Antibody substitutions against a 2Fe-2S ferredoxin

An aspartate flanked by leucines sits on a glutamate-rich helix of our target, a 2Fe-2S ferredoxin from Alphaproteobacteria. What should an antibody Fv offer a surface that mixes negative charge with nonpolar side chains?

The target sequence is: MTHVTVTFIKHDSDELVTTTAPGVSLLQLAQEEGLDIEGACEGNMACSTCHMIIDREHFAQLPEASEEEEEMLDLAPGLTSTSRLGCQVIVSEDMDGMRVKLPKESRNMMGF

The starting Fv is: VH: QVQLQESGPGLVKPSETLSLTCTVSGFSSSIILVHWVRQAPGKGLEWLGVIANFGTTFYNTPFTSRLTISVDTSKNQFSLKLSSVTAADTAVYYCARVGYGRPTHWGQGTLVTVSS VL: EIVLTQSPDFQSVTPKEKVTITCRASQSVDYALHWYQQKPDQSPKLLIKHTDELESGIPSRFSGSGSGTDFTLTINSLEAEDAATYYCQQSETRPRTFGQGTKLEIK

Computed backbone of the complex, before any changes:
């Protein structure tokens, strides 16, 4: 099986190194590894609570975000130029070594 | 693609409420966010606020006491109301779509003049 | 809020010249700095996103550079149609803010 290594960088700068097979979302991977990331919208893009900040090298290689993702990200606290919704980023072999920063604040913009 | 069109009265008296509508068409998405931005004559651009078609809003801090942005989801019409207007609120008002914090699609704009 | 200060406020330029406009942010905006062109009686038009990414349909004579607090818009070989007011805009923090504008006129 191909293994992809993804490192999550928490708000306090602690790092969590994870490995996974391709096919899971970044949100799913983070939740399975026990990270404190709200998934209240069940990955359907109805909120911005899975906001993640991708390292620039790997961000440039990702499929472009949909118009819906871009608009939802605009509501996310701490938006950066390499921000994505973790529910929309599906781990692939191209992402080995990817570093993902978790923002300081996460909020469900659906009011929940 | 997506088109935005502002409409409303071009003249409003001081102390009254400025009321505008943005009609959005040509979209294929179930999620639509509409931003409001204004530009006083000869001045720079000023972001006012945003609303999602599911009702969530954010307002720029100076406007939180006077500004209401709302949506009629059955018509995809987004409304802006700014109360207690003064001459300083004279501006061209735009509605816009934004991606990654960048206004990328703008309406034509509508001039609102606040005058006696 | 992040204040964006453009230089110059106004510039009279000759066609075919290279023009630079600067934008300085009061605090780091990383790469989240964008450039717009606005012609009289028109809405703003996005030229460059994320510091240096040219928007689709924008002529290659436009380019951007910088990071953090200091950014530059460059127009190589200016054309008459480039007479307009140019704005920088940041999206690193809320509220989203715009620079005061730089007006270019053609001699």
């Amino acid at each position: 099986m191909t293994h992809v290594t993804v490192t999550f960088i928490k708000h306090d700068s602690d790092e969590l190194v994870t490995t996974t097979a391709p096919g899971v979302s970044l949100l799913q991977l983070a939740q399975e590894e026990g990270l404190d990331i709200e998934g209240a919208c069940e990955g359907n893009m109805a909120c911005s609570t899975c906001h993640m900040i991708i390292d620039r090298e790997h961000f440039a290689q990702l499929p472009e975000a949909s118009e819906e993702e871009e608009e939802m990200l605009d509501l996310a606290p701490g938006l950066t130029s390499t921000s994505r919704l973790g529910c929309q980023v599906i781990v692939s072999e191209d992402m080995d070594g990817m570093r993902v920063k978790l923002p300081k604040e996460s909020r469900n913009m659906m009011g929940f | 693609q997506v088109q935005l069109q502002e409409s409303g009265p071009g003249l409003v008296k001081p102390s009254e409420t400025l009321s505008l509508t943005c009609t959005v068409s040509g979209f294929s998405s179930s999620i639509i966010l509409v931003h409001w931005v204004r530009q006083a004559p000869g001045k720079g651009l000023e972001w006012l606020g945003v609303i999602a078609n599911f009702g969530t809003t954010f307002y720029n801090t100076p406007f939180t006491s006077r500004l209401t942005i709302s949506v009629d989801t059955s018509k995809n019409q987004f409304s802006l109301k700014l109360s207690s207007v003064t001459a300083a609120d004279t501006a061209v008002y735009y509605c816009a779509r934004v991606g990654y914090g960048r206004p990328t699609h703008w309406g034509q704009g509508t001039l609102v003049t606040v005058s006696s | 809020e992040i204040v964006l200060t453009q230089s110059p406020d106004f510039q009279s330029v000759t066609p075919k010249e290279k023009v630079t406009i600067t934008c300085r942010a009061s605090q780091s905006v990383d790469y989240a700095l964008h450039w717009y062109q606005q012609k009289p009686d028109q809405s703003p038009k996005l030229l460059i996103k994320h510091t240096d990414e040219l928007e689709s349909g924008i002529p290659s004579r436009f380019s951007g550079s910088g990071s953090g607090t200091d950014f530059t818009l460059t127009i190589n070989s200016l054309e008459a149609e480039d007479a307009a007011t140019y704005y920088c805009q940041q999206s690193e923090t809320r509220p989203r803010t715009f620079g005061q504008g730089t007006k270019l006129e053609i001699k």

Numbering runs sequentially along each chain and follows no antibody convention. The aspartate is target D74, which initially hydrogen-bonds to heavy H35 and the heavy G101 backbone and forms a salt bridge with light R96. All structures and outcomes here come from computation, not from experiment. Each round makes substitutions in the template, meaning the best design so far.

1. Heavy Y100 in CDR-H3 lies against target E70 and L73 and hydrogen-bonds to the target S83 backbone, while light Y31 meets target R56. What follows from heavy Y100→N with light Y31→A? Predicted binding is reduced. The variant cannot be placed reliably, so the loss of aromatic surface is only a plausible cause.

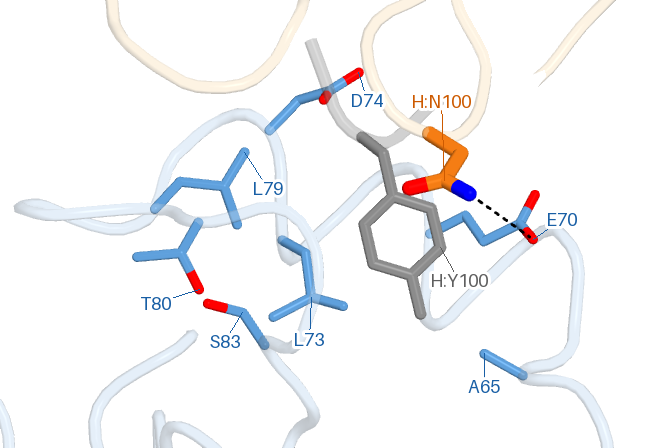
Heavy Y100→N near target E70, L73 and S83, with the old side chain gray, the new one orange and target residues blue. These views use one predicted model apiece and draw its polar contacts as dashes; the description keeps to bonds found in a majority of the models.

2. Heavy V98 grazes target E70, E71 and D74, and heavy Y100 rests on target E70 and L73. How do heavy V98→K and Y100→K fare beside these acids? The pair ranks lower. No dependable structure shows why, but adding positive charge is evidently not enough here.

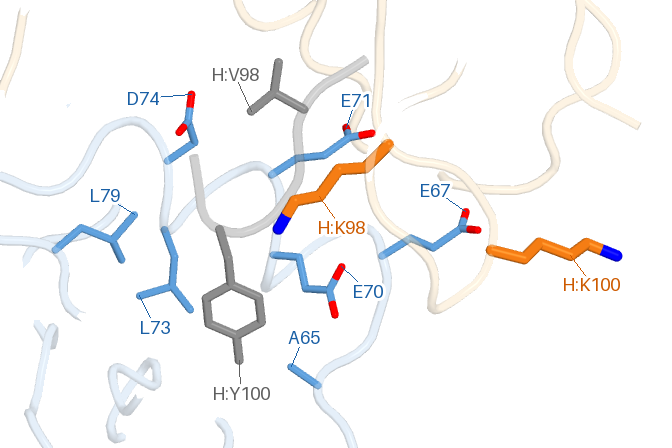
Heavy V98→K and Y100→K, overlaid on the earlier pose, near target E70, E71 and D74.

3. Heavy F58 in CDR-H2 contacts target L75 and R107, and heavy R97 in CDR-H3 forms salt bridges with target E67 and E71. What about heavy F58→E with R97→Y? This is computed to be unfavorable. The new contacts are uncertain, though gaining an acid and losing a base may suit an acidic helix poorly.

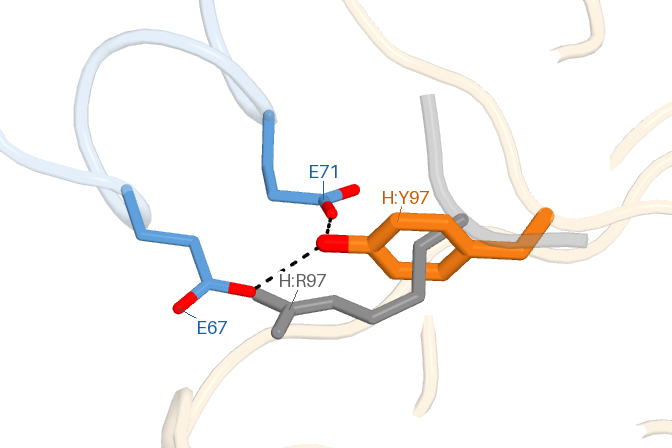
Heavy R97→Y beside target E67 and E71.

4. Suppose heavy R97→L replaces that same partner of the glutamates, while light S91→N alters a CDR-L3 residue with no lasting target contact. Where does the design rank? It ranks lower, with no clear binding geometry. Leucine, like tyrosine, cannot form a salt bridge, which could explain both rounds, although neither isolates the arginine.

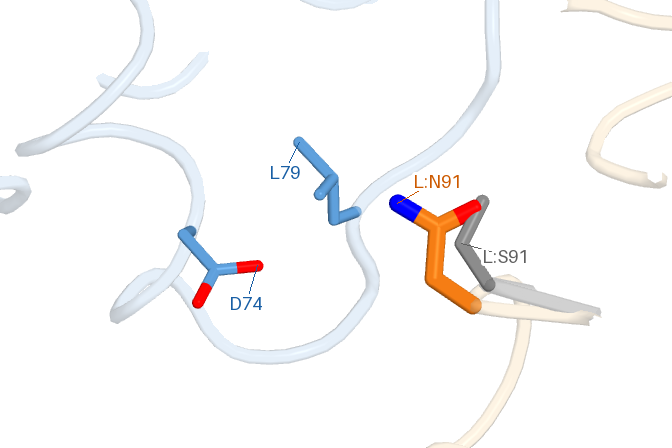
Light S91→N, overlaid on the earlier pose, near target D74 and L79.

5. Heavy L33 in CDR-H1 sits against target E71 and L75, and heavy Y100 against target E70 and L73. What do heavy L33→F and Y100→H bring? They are predicted to destabilize the complex. Phenylalanine may crowd the helix, but there is no trustworthy structure to check this against.

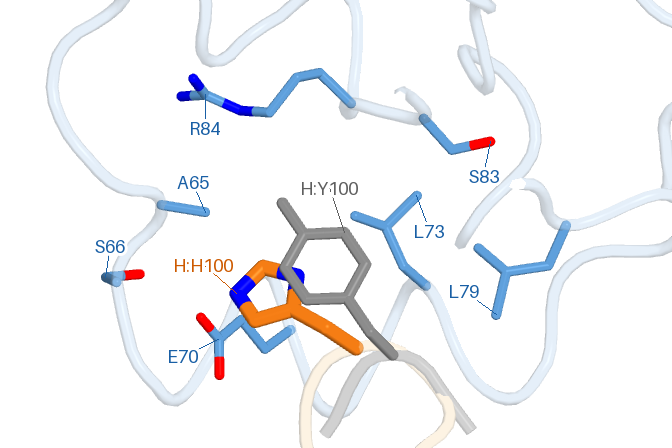
Heavy Y100→H, overlaid on the earlier pose, near target E70, L73 and S83.

6. In CDR-H1, heavy S29 touches target E68 and heavy I32 just reaches target E71. How does the loop respond to heavy S29→T and I32→T? The pair is predicted to be deleterious. Its placement is uncertain, and the contacts offer no explanation.

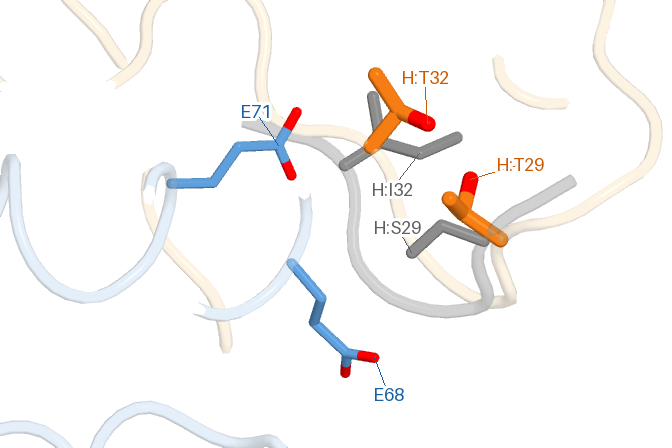
Heavy S29→T and I32→T beside target E68 and E71.

7. Heavy V50 brushes target L75, and heavy V98 skims target E70, E71 and D74. What happens with the polar replacements heavy V50→S and V98→H? Predicted binding is reduced, so the starting design remains the template. No reliable arrangement emerges, but both positions may prefer nonpolar side chains.

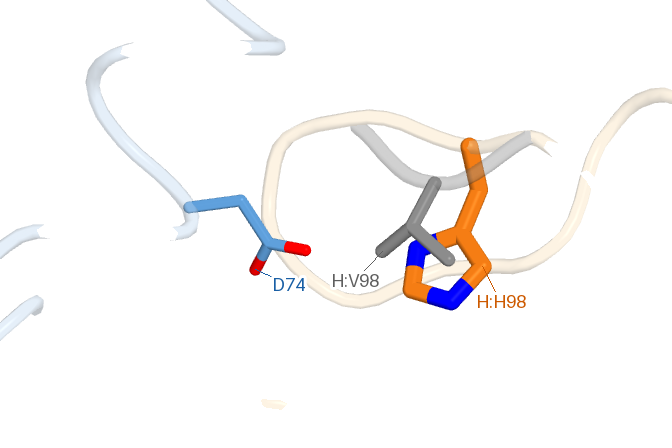
Heavy V98→H beside target D74.

8. Heavy L33 leans on target E71 and L75, whereas heavy R102 has no persistent target partner. What comes of shrinking both, with heavy L33→V and R102→G? Predicted binding is improved, and this becomes the template. Heavy V33 contacts target E71, D74 and L75, with a backbone hydrogen bond to E71, while heavy G102 grazes target E70. The antibody shifts: heavy S28 gains a hydrogen bond to target E67, heavy R97 loses its bridge to that glutamate, and heavy Y100 leaves target E70 and L73. Smaller side chains may let the loops settle around the helix, though the credit belongs to the pair.

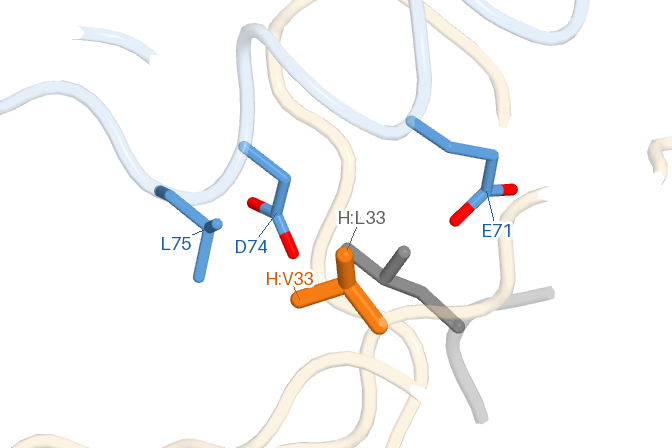
Heavy L33→V beside target E71, D74 and L75.

9. Heavy V50 now rests on target L75, and light H50 in CDR-L2 hydrogen-bonds to the target L79 backbone while touching target T80 and S81. How do heavy V50→D and light H50→L compare? They are computed to be unfavorable. In a shifted pose, heavy D50 has no stable contact, and light L50 lies along the same loop without the hydrogen bond. Light D30 also loses a salt bridge to target K101. Each replacement plausibly mismatches the polarity of its surroundings.

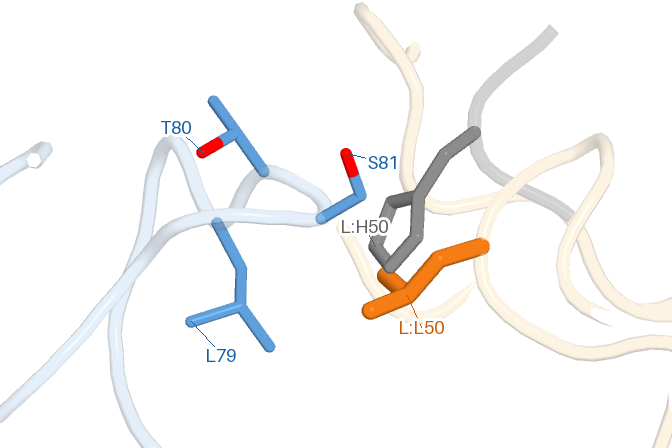
Light H50→L beside target L79, T80 and S81.

10. Heavy S28 hydrogen-bonds to target E67, and heavy S29 adjoins target E67 and E68. What is the effect of heavy S28→N with S29→Y? The variant ranks lower. Heavy Y29 keeps both neighbors, but heavy N28 disengages, the antibody moves, and light D30 parts from target K101. The compact serines probably fit this end of the helix better.

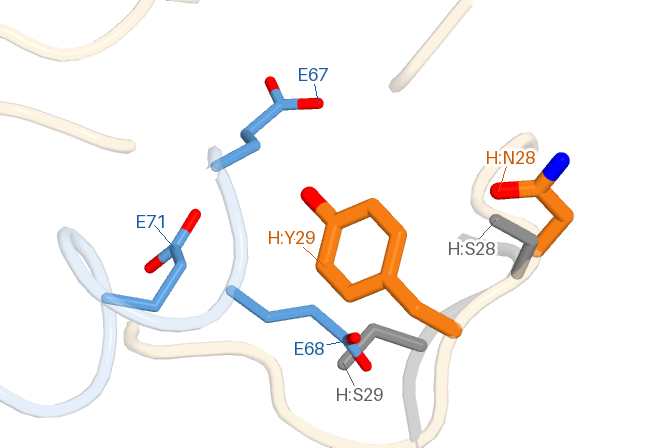
Heavy S28→N and S29→Y near target E67, E68 and E71, with the old binder overlaid on the new pose.

11. Heavy V98 only brushes target D74, while light R94 in CDR-L3 hydrogen-bonds to the target L75 backbone and touches target P77. What should we expect of heavy V98→L with light R94→Y? The pair is predicted to be beneficial and is carried forward. Heavy L98 still scarcely reaches target D74. Light Y94 keeps the hydrogen bond and lies against target L75, which may help offset the loss of the salt bridge between light R96 and target D74.

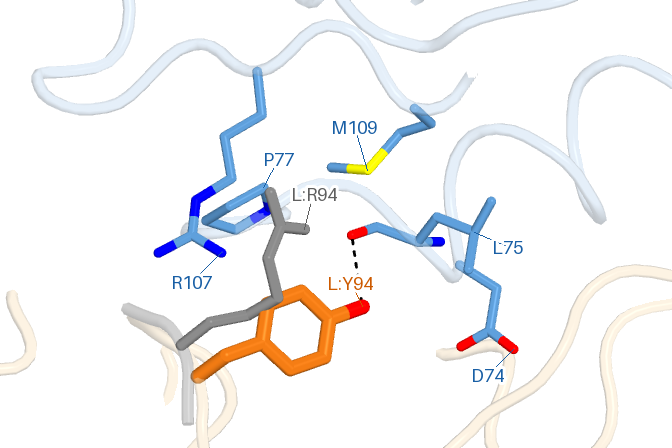
Light R94→Y near target D74, L75 and P77.

12. Heavy S29 contacts target E67 and E68, and heavy L98 sits at the fringe of target D74. Which way do heavy S29→G and L98→R move the prediction? They are predicted to destabilize the complex, even though heavy R98 forms salt bridges with target E70 and E71. Heavy G29 loses contact, and heavy S28 loses its bond to target E67. A looser CDR-H1, or the cost of burying arginine, may outweigh the new charge pairing.

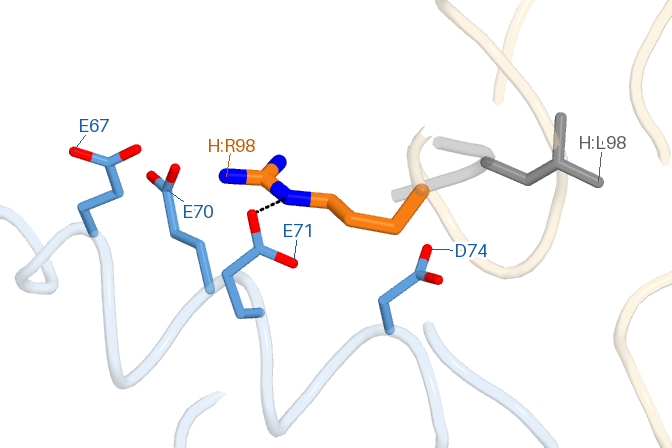
Heavy L98→R among target E67, E70, E71 and D74.

13. Heavy A52 makes glancing contact with target L75, as heavy Y100 does with target D74 and L79. What happens after heavy A52→G and Y100→D? Predicted binding is reduced. Heavy G52 has no lasting partner, and heavy D100 bonds to target D74 through its backbone but brings like charges together. Repulsion may contribute, as may heavy F54 leaving target M72 and heavy T56 losing its bond to the target M109 backbone.

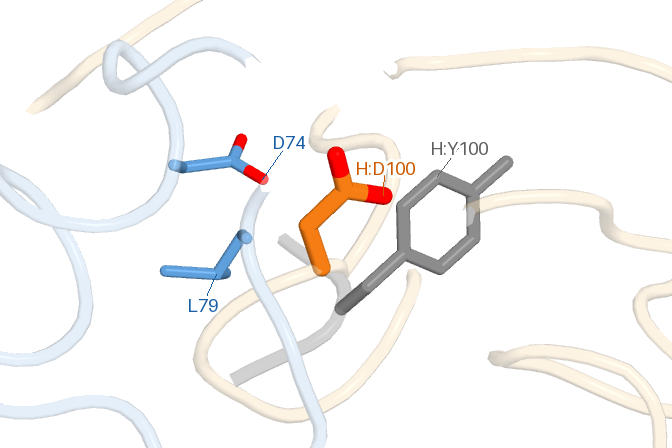
Heavy Y100→D beside target D74 and L79.

14. Heavy L98 grazes target D74, and light Y94 both covers target L75 and bonds to its backbone. How do heavy L98→V and light Y94→D fare? The design ranks higher and becomes the template. The restored heavy V98 sits against target D74, while light D94 just reaches target P77. Around target D74, heavy G101 gains a backbone hydrogen bond, heavy H35 switches from the aspartate's side chain to its backbone, and light R96 loses its bond to that backbone. Any benefit may come from this rearrangement, since light D94 does little directly.

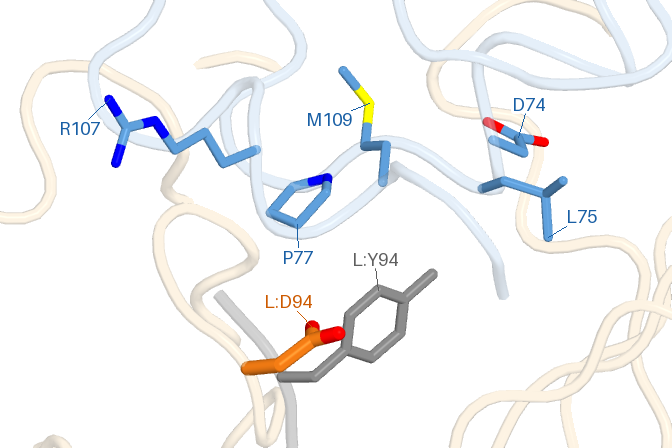
Light Y94→D near target L75, P77 and R107.

15. Heavy S30 hydrogen-bonds to target E68 through both backbone and side chain, and light D30 pairs with target K101. What do heavy S30→Y and light D30→E do? Predicted binding is essentially unchanged, and the template stays. Heavy Y30 keeps the backbone bond and rests on target E68, while light E30 retains the salt bridge. The main interactions apparently survive both substitutions.

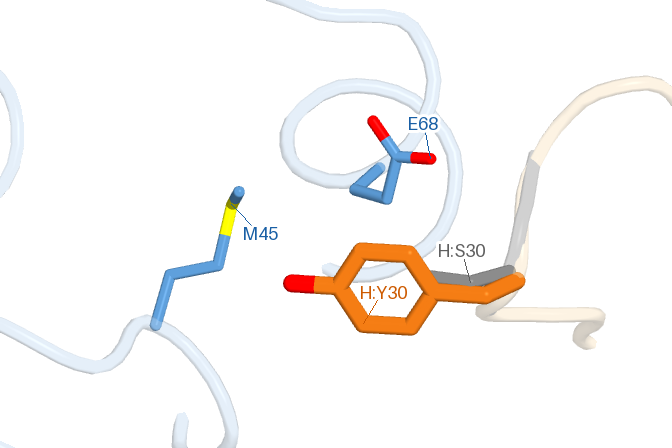
Heavy S30→Y beside target M45 and E68.

16. Heavy H35 bonds to the target D74 backbone, and light T93 has marginal contact with target E105. What if both become basic, through heavy H35→K and light T93→R? The result is computed to be strongly unfavorable, and no credible pose is found. A long, charged lysine may fit poorly in the middle of the interface, though the arginine could also be responsible.

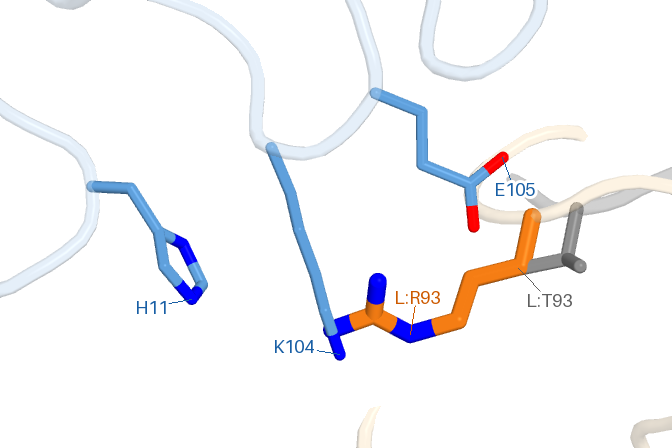
Light T93→R, overlaid on the earlier pose, near target H11, K104 and E105.

17. Heavy V33 nestles against target D74 and L75, with a backbone bond to target E71, and light D30 bridges to target K101. What about heavy V33→K with light D30→E? Predicted binding is sharply reduced, leaving the geometry unresolved. Because light E30 is tolerated in round 15, suspicion falls on the lysine, which would put length and charge beside a target leucine.

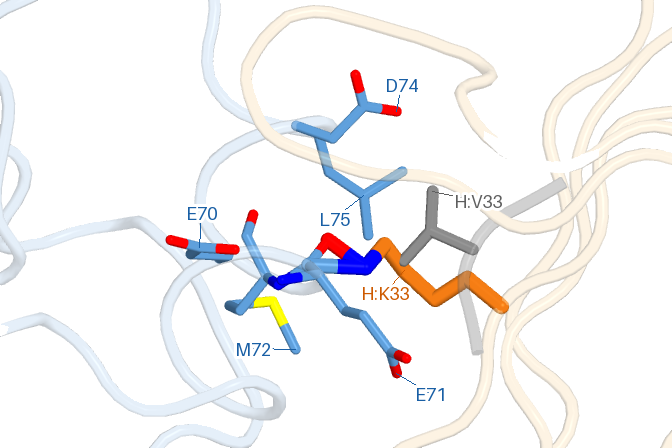
Heavy V33→K near target E71, D74 and L75.

18. Light H50 lies along target L79, T80 and S81 and bonds to the L79 backbone, while light E92 bonds backbone to backbone with target G78. How do light H50→Q and E92→Q compare? They rank lower and are not kept. Both hydrogen bonds persist, but light Q50 no longer rests against target L79, and heavy V33, H35 and V98 lose contacts with target D74. Light-chain changes may therefore affect how the heavy chain sits.

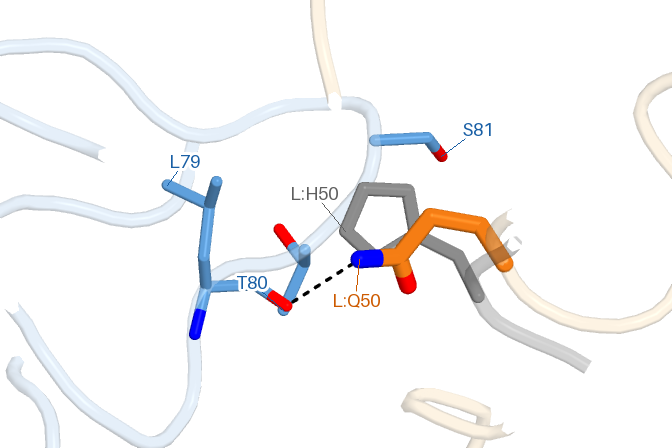
Light H50→Q beside target L79, T80 and S81.

The best design overall comes from round 14 and differs from the start by heavy L33→V, heavy R102→G and light R94→D. It ranks far higher than the start, although its modelled interface carries only moderate confidence.

Its sequence is: VH: QVQLQESGPGLVKPSETLSLTCTVSGFSSSIIVVHWVRQAPGKGLEWLGVIANFGTTFYNTPFTSRLTISVDTSKNQFSLKLSSVTAADTAVYYCARVGYGGPTHWGQGTLVTVSS VL: EIVLTQSPDFQSVTPKEKVTITCRASQSVDYALHWYQQKPDQSPKLLIKHTDELESGIPSRFSGSGSGTDFTLTINSLEAEDAATYYCQQSETDPRTFGQGTKLEIK

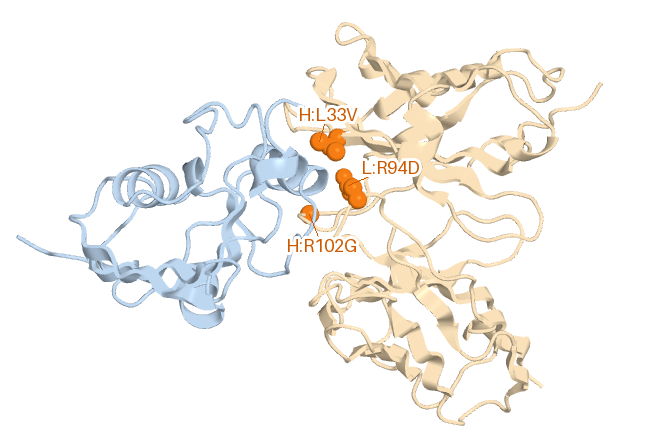
The whole final complex, with the target pale blue, the binder pale orange and the side chains that differ from the start as orange spheres.

So what does this target want from a binder? The predictions favor surrounding target D74 with hydrogen bonds, from the backbones of heavy G99, Y100 and G101 and from heavy H35, with a nonpolar residue such as valine at heavy 98. They favor nonpolar cover for target L75, supplied by heavy V33, V50, A52 and F58. For the target glutamates, they favor heavy R97 opposite E71 and small serines at heavy 28 and 29 beside E67. Beyond the helix, the preferred design sets light H50 along target L79 to S81, the light 91 and 92 backbones against target G78, and an acid at light 30 opposite target K101.

Because the substitutions come in pairs, preferences at single positions remain inferences. With that caution, the predictions favor small residues at heavy 33 and 102 and keeping tyrosine at heavy 100. They argue against polar residues at heavy 50, against removing heavy R97 or light H50, and against placing positive charge at heavy 33, 35, 98 or 100 merely because the target is acidic.